Student: The target is a LysR family transcriptional regulator from Enterobacteriaceae: MLNLQRVTMFIAVVDAGSFTLAAAALGQTKAVVSFNVRQLENELGVTLLLRSTRRLRLTDAGVLFYQRGWRS

The starting antibody Fv, numbered sequentially along each chain, is: VH: DVQLVESGGGLVQPGGSRKLSCAASGFTFDNLIMHWVRQAPEMGLEWVAYIILFVDYTYYGDTVKGRFTISRDNPKNTLFLQMTSLRSEDTAMYYCARNRHSGLELINSSLYWGQGTSVTVSS VL: NIMLTQSPSSLAVSAGERVTMSCKSTQSLLSDEYDPISLAWYQQKPGQSPKLLIYWVDVRDSGVPDRFTGSGSGTDFTLTINSVQPEDLAVYYCHQSGIETTFGGGTKLEIK

All structures and binding effects here are computed predictions, not measurements.

Does the first candidate, with heavy-chain changes H:N31Y and H:I107P, bind better?

Tutor: Yes, it is predicted to bind better and becomes our template, the best design so far. In CDR-H1, asparagine only grazes the target's D15, whereas tyrosine lies against Y66 and makes a backbone hydrogen bond to it. Neither residue at H:107 holds a target contact, though proline might help by stiffening CDR-H3.

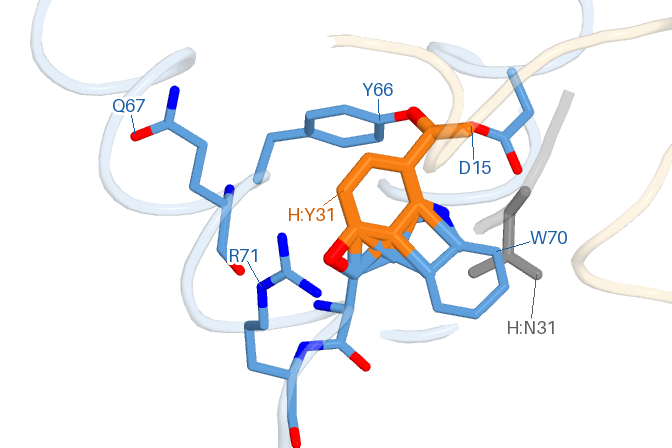
H:N31Y near D15, Y66 and W70, with the old side chain gray, the new one orange and target residues blue. Throughout, dashed lines are the polar contacts of just the one model drawn; a bond that most other predictions lack is treated as absent in the text.

Student: How do H:Y50L, H:L106R and H:N108Y affect affinity?

Tutor: Predicted affinity decreases sharply. H:L106 in CDR-H3 nestles against the target's V14, L56 and L58 and bonds to the L56 backbone. Arginine keeps none of this, plausibly because charge suits that hydrophobic patch poorly. H:Y108 reaches V14 and G17, but the salt bridge from H:E105 to R55 disappears.

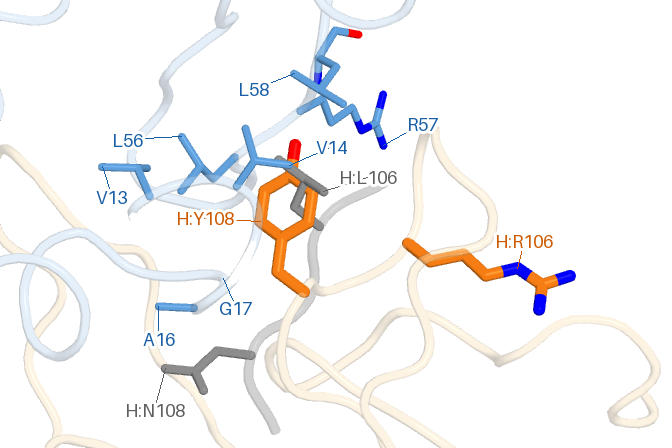
H:N108Y and H:L106R near V14, G17 and L56, with the old binder overlaid on the new pose.

Student: Which binds more tightly, the template or a candidate with H:N108Q and the light-chain change L:I99A?

Tutor: The template, by a wide predicted margin. Glutamine loses the asparagine's contact with S18, while alanine in CDR-L3 seems too short to replace isoleucine against T20 and A24.

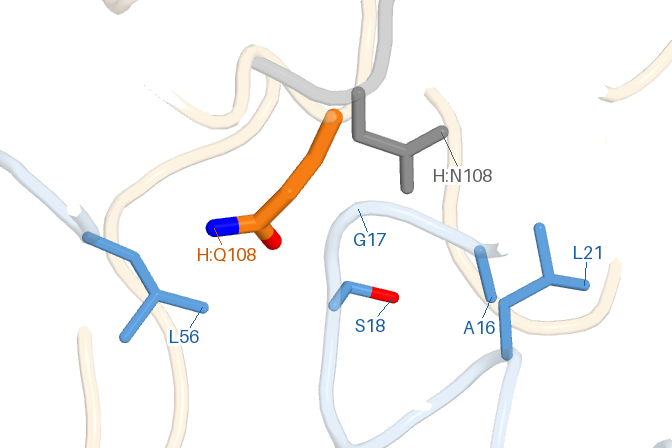
H:N108Q near A16, G17 and S18.

Student: Are H:Y31L, L:P36G and L:D58S favourable or unfavourable together?

Tutor: Strongly unfavourable, in the prediction. Leucine gives up Y66, glycine loses most of proline's fit along R54 to L56, and uncharged serine cannot keep the salt bridge to R54. Any of these losses could matter.

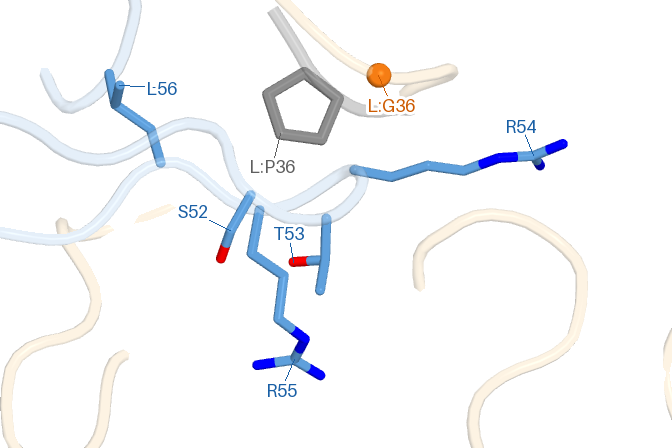
L:P36G beside R54, R55 and L56.

Student: Does binding drop with H:Y57M and L:D35S?

Tutor: Yes, predicted binding drops steeply. In the template, H:Y57 rests on A24 and A25, while L:D35 in CDR-L1 hydrogen-bonds to T20 and the backbone of F19 and T20. This candidate cannot be placed reliably on the target, so its contacts are unknown.

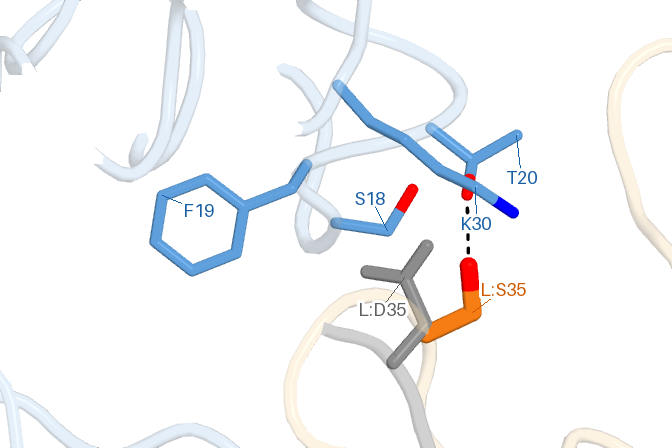
L:D35S with S18, F19, T20 and K30.

Student: Does the binder do better with H:F54W, H:E105G and L:S31T?

Tutor: No, it is predicted to bind far worse. In CDR-H2, tryptophan keeps T8 but trades I11 and W70 for D15. Glycine removes the R55 salt bridge, and threonine loses T53. CDR-H3 also loses its backbone bonds to L56 and L58, suggesting that the loop is displaced.

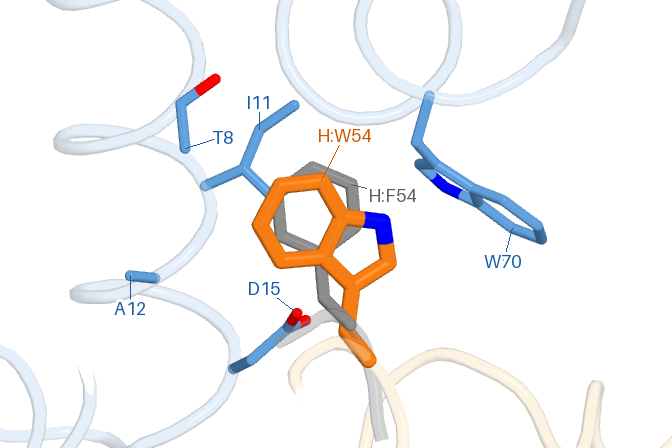
H:F54W near T8, I11, D15 and W70.

Student: What effect do H:Y57H and L:G98I have on affinity?

Tutor: No discernible effect is predicted, so the template stays. Histidine keeps A25 but loses A24, while isoleucine reaches T20 where glycine only skims L21. The loss and gain may cancel, or both may be minor.

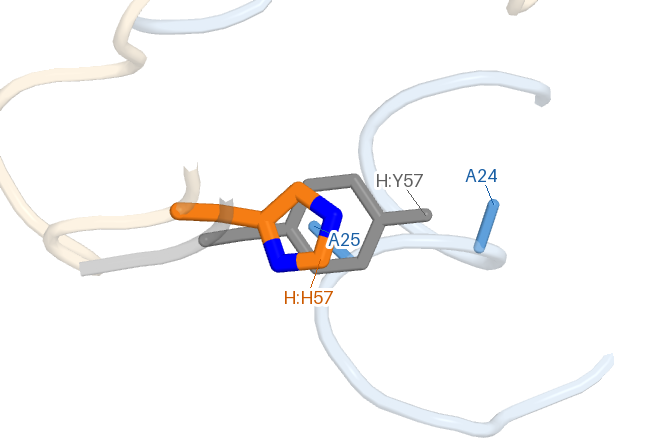
H:Y57H beside A24 and A25.

Student: Compare H:N108S plus L:D32R with the template: which binds more tightly?

Tutor: The template is predicted to bind much more tightly. Serine loses S18, and reversing the charge at L:32 breaks the salt bridge to K30. That lysine may also repel the incoming arginine.

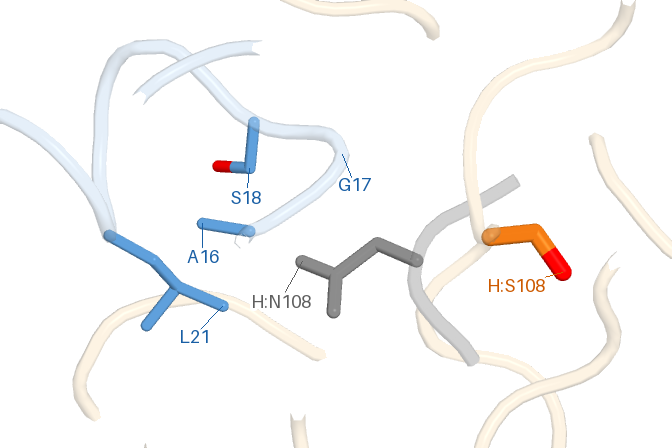
H:N108S near G17, S18 and L21.

Student: Is the combination H:Y31P, H:Y50N and H:L104Y favourable?

Tutor: It is computed to be unfavourable. Proline loses Y66 and has no backbone NH to donate, while asparagine loses a faint contact with L21. H:Y104 keeps the backbone bond to L58 and reaches T59, D60 and V63, so a useful change could be masked here.

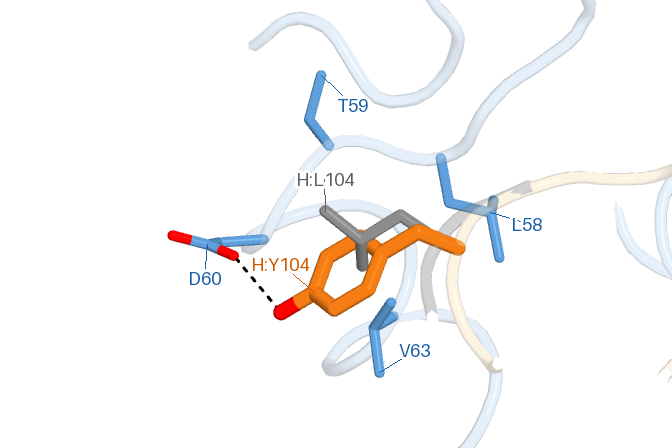
H:L104Y with L58, T59, D60 and V63.

Student: Do H:L106P and L:S31G make binding drop?

Tutor: Yes, modelled binding drops. Proline leaves the V14, L56 and L58 patch, and its neighbours lose the L58 backbone bond and R55 salt bridge. Glycine also gives up serine's hydrogen bond to the T53 backbone.

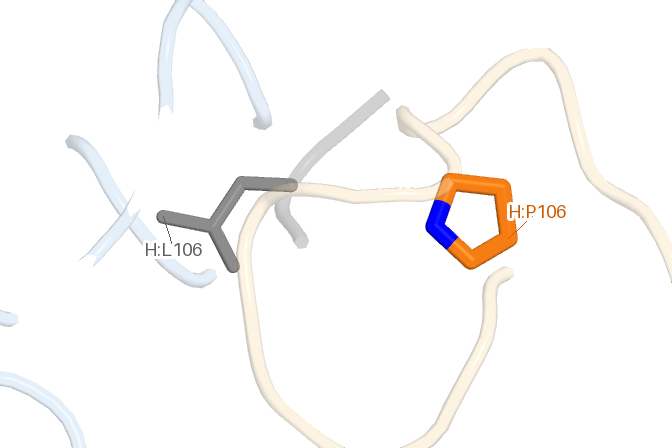
H:L106P, with the old binder overlaid on the new pose.

Student: Is binding better with H:Y57V and L:D35M?

Tutor: No, it is predicted to be far worse. Methionine lies against S18, T20 and L21 but loses aspartate's hydrogen bonds. Valine keeps only A25, as the tolerated histidine does, which points to L:D35M as the likelier cause without isolating it.

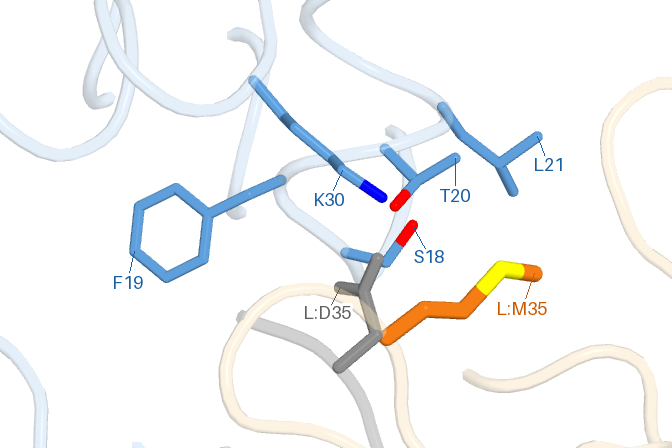
L:D35M near S18, F19, T20 and L21.

Student: Evaluate the effect of H:I33M and H:L104Y on affinity.

Tutor: Predicted affinity increases, and both changes enter the template. Isoleucine in CDR-H1 only brushes D15 and L21, while the longer, flexible methionine settles on A16 and L21. Tyrosine keeps the L58 backbone bond, shifts its packing from L58 to D60 and V63, and adds a hydrogen bond to D60. Either change could supply the gain.

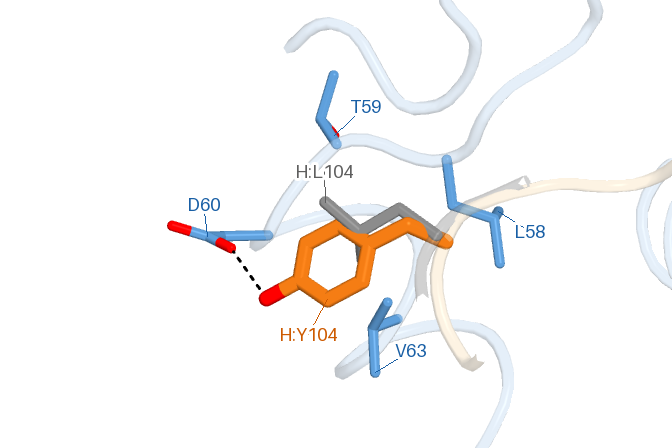
H:L104Y beside L58, D60 and V63.

Student: Which binds more tightly, this template or its H:F54H, L:W56L variant?

Tutor: The template does, by prediction. Histidine loses T8 but keeps I11 and W70 and adds hydrogen bonds to D15. In CDR-L2, leucine scarcely reaches the target, whereas tryptophan's broad ring covers R55 and L56. That may be the costlier loss.

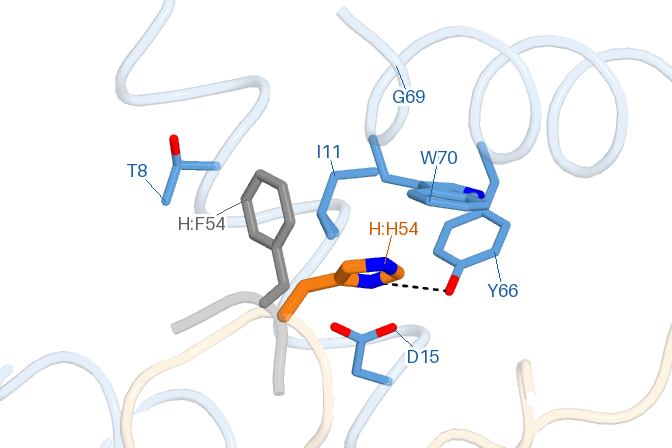
H:F54H near I11, D15 and W70.

Student: Are H:Y104G and L:Y34D favourable or unfavourable?

Tutor: Neither; the prediction looks neutral, and the template stays. Glycine loses D60 and V63 but retains the L58 backbone bond. Aspartate keeps F19 and K30, loses A31, and forms a hydrogen bond to S34 and a salt bridge to R51, possibly compensating.

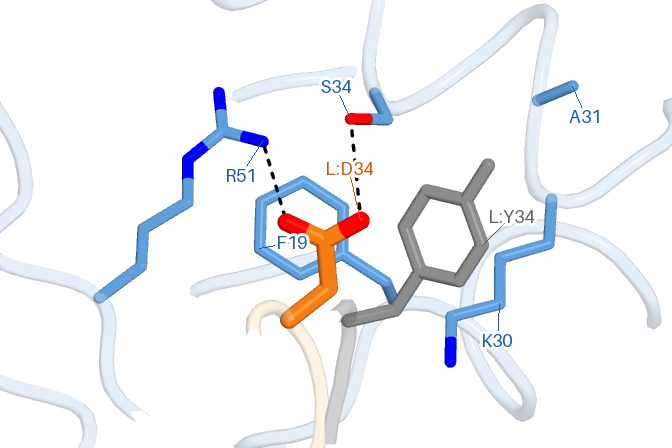
L:Y34D among F19, K30, S34 and R51.

Student: Judge H:G103L, H:L106P and L:D58L: does binding drop?

Tutor: Yes, it is expected to drop. H:L103 gains a firmer contact with V63, and proline this time stays on the hydrophobic patch, but without the backbone bond to L56. L:D58L also removes the R54 salt bridge. Packing apparently does not replace these polar links.

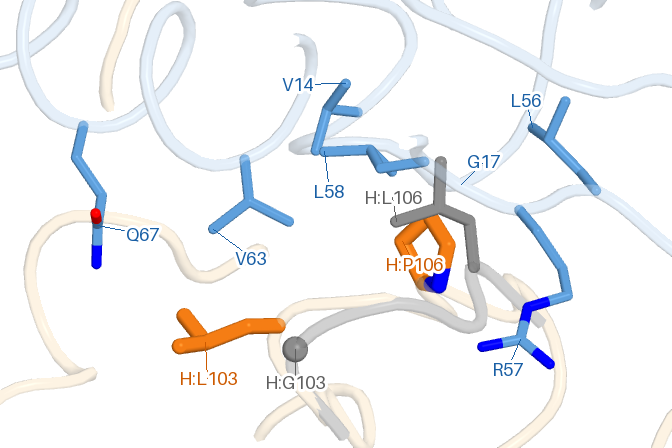
H:L106P and H:G103L near V14, L56, L58 and V63.

Student: Do H:F54G and H:Y104G improve binding?

Tutor: No, predicted binding is about the same, so neither is kept. Both rings' contacts vanish, but H:G54 makes a backbone hydrogen bond to D15 and H:G104 still bonds to L58. Neighbouring CDR-H2 residues pick up A12, D15 and W70, perhaps making up the difference.

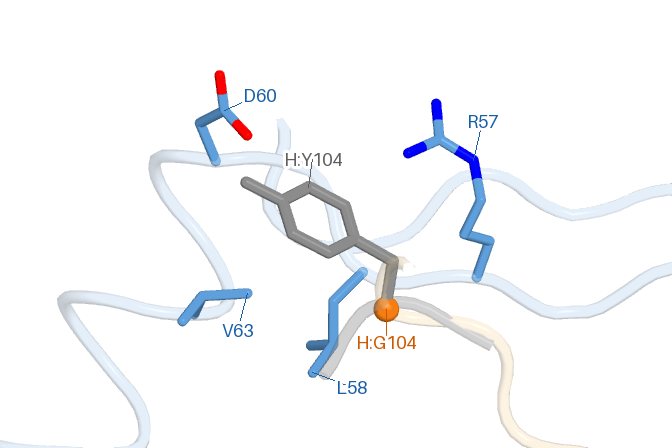
H:Y104G near L58, D60 and V63.

Student: What happens to affinity with H:L32N, H:L106W and L:Y34S?

Tutor: Computed affinity decreases. Tryptophan holds none of the H:L106 contacts, perhaps because it is too bulky for that patch. Asparagine loses the packing on D15 and W70, and serine retains only F19 among the tyrosine's partners.

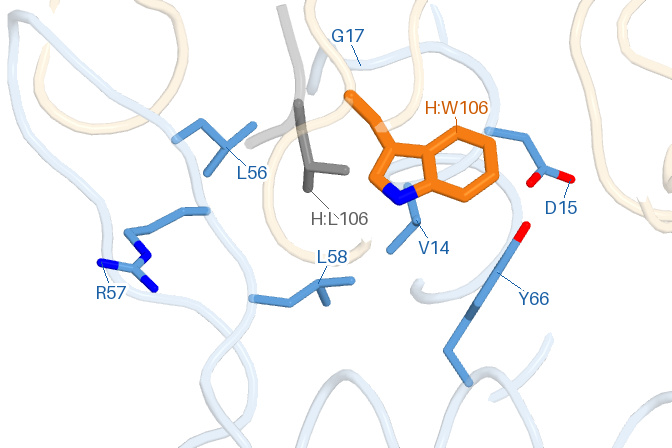
H:L106W near V14, L56 and L58.

Student: Which binds more tightly, the template or a candidate with H:R100Y, H:H101I and H:N108G?

Tutor: The candidate is predicted to, and becomes the template. Glycine exchanges asparagine's S18 contact for a backbone-to-backbone hydrogen bond with G17, plausibly because having no side chain lets the loop approach closely. Elsewhere, H:F29 gains L58 and V63, and H:M33 bonds to the D15 backbone. H:100 and H:101 hold no target contact before or after, so any contribution from them is unexplained.

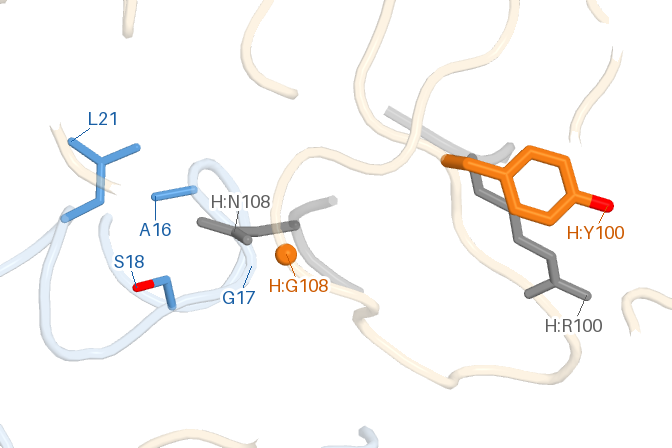
H:N108G and H:R100Y, with A16, G17, S18 and L21.

Student: Which design is best overall?

Tutor: That last candidate, predicted to bind far better than the start. It carries H:N31Y, H:I33M, H:R100Y, H:H101I, H:L104Y, H:I107P and H:N108G, with the light chain unchanged: VH: DVQLVESGGGLVQPGGSRKLSCAASGFTFDYLMMHWVRQAPEMGLEWVAYIILFVDYTYYGDTVKGRFTISRDNPKNTLFLQMTSLRSEDTAMYYCARNYISGYELPGSSLYWGQGTSVTVSS VL: NIMLTQSPSSLAVSAGERVTMSCKSTQSLLSDEYDPISLAWYQQKPGQSPKLLIYWVDVRDSGVPDRFTGSGSGTDFTLTINSVQPEDLAVYYCHQSGIETTFGGGTKLEIK

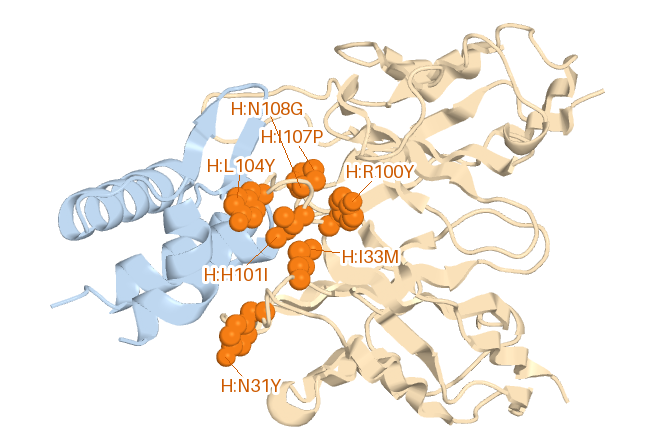
The final complex, with the target pale blue, the binder pale orange and side chains that differ from the start as orange spheres.

Student: What does this target want from a binder?

Tutor: Since the changes always come in groups, single-position preferences are inferences. The predictions favour a CDR-H3 that bonds backbone to backbone with G17, L56 and L58, with leucine at H:106 on the hydrophobic patch, glutamate at H:105 facing R55, and glycine at H:108. In CDR-H1, they favour tyrosine at H:31 by Y66 and methionine at H:33 over A16 and L21.

On the light chain, they favour aspartates at L:32 and L:58 for K30 and R54, another at L:35 to hydrogen-bond with F19 and T20, and a broad aromatic ring at L:56. The rings at H:54, H:57, H:104 and L:34 look more negotiable when other contacts form. The changes to avoid are arginine, proline or tryptophan at H:106, and loss of those acidic side chains: every candidate that does either is predicted to bind worse.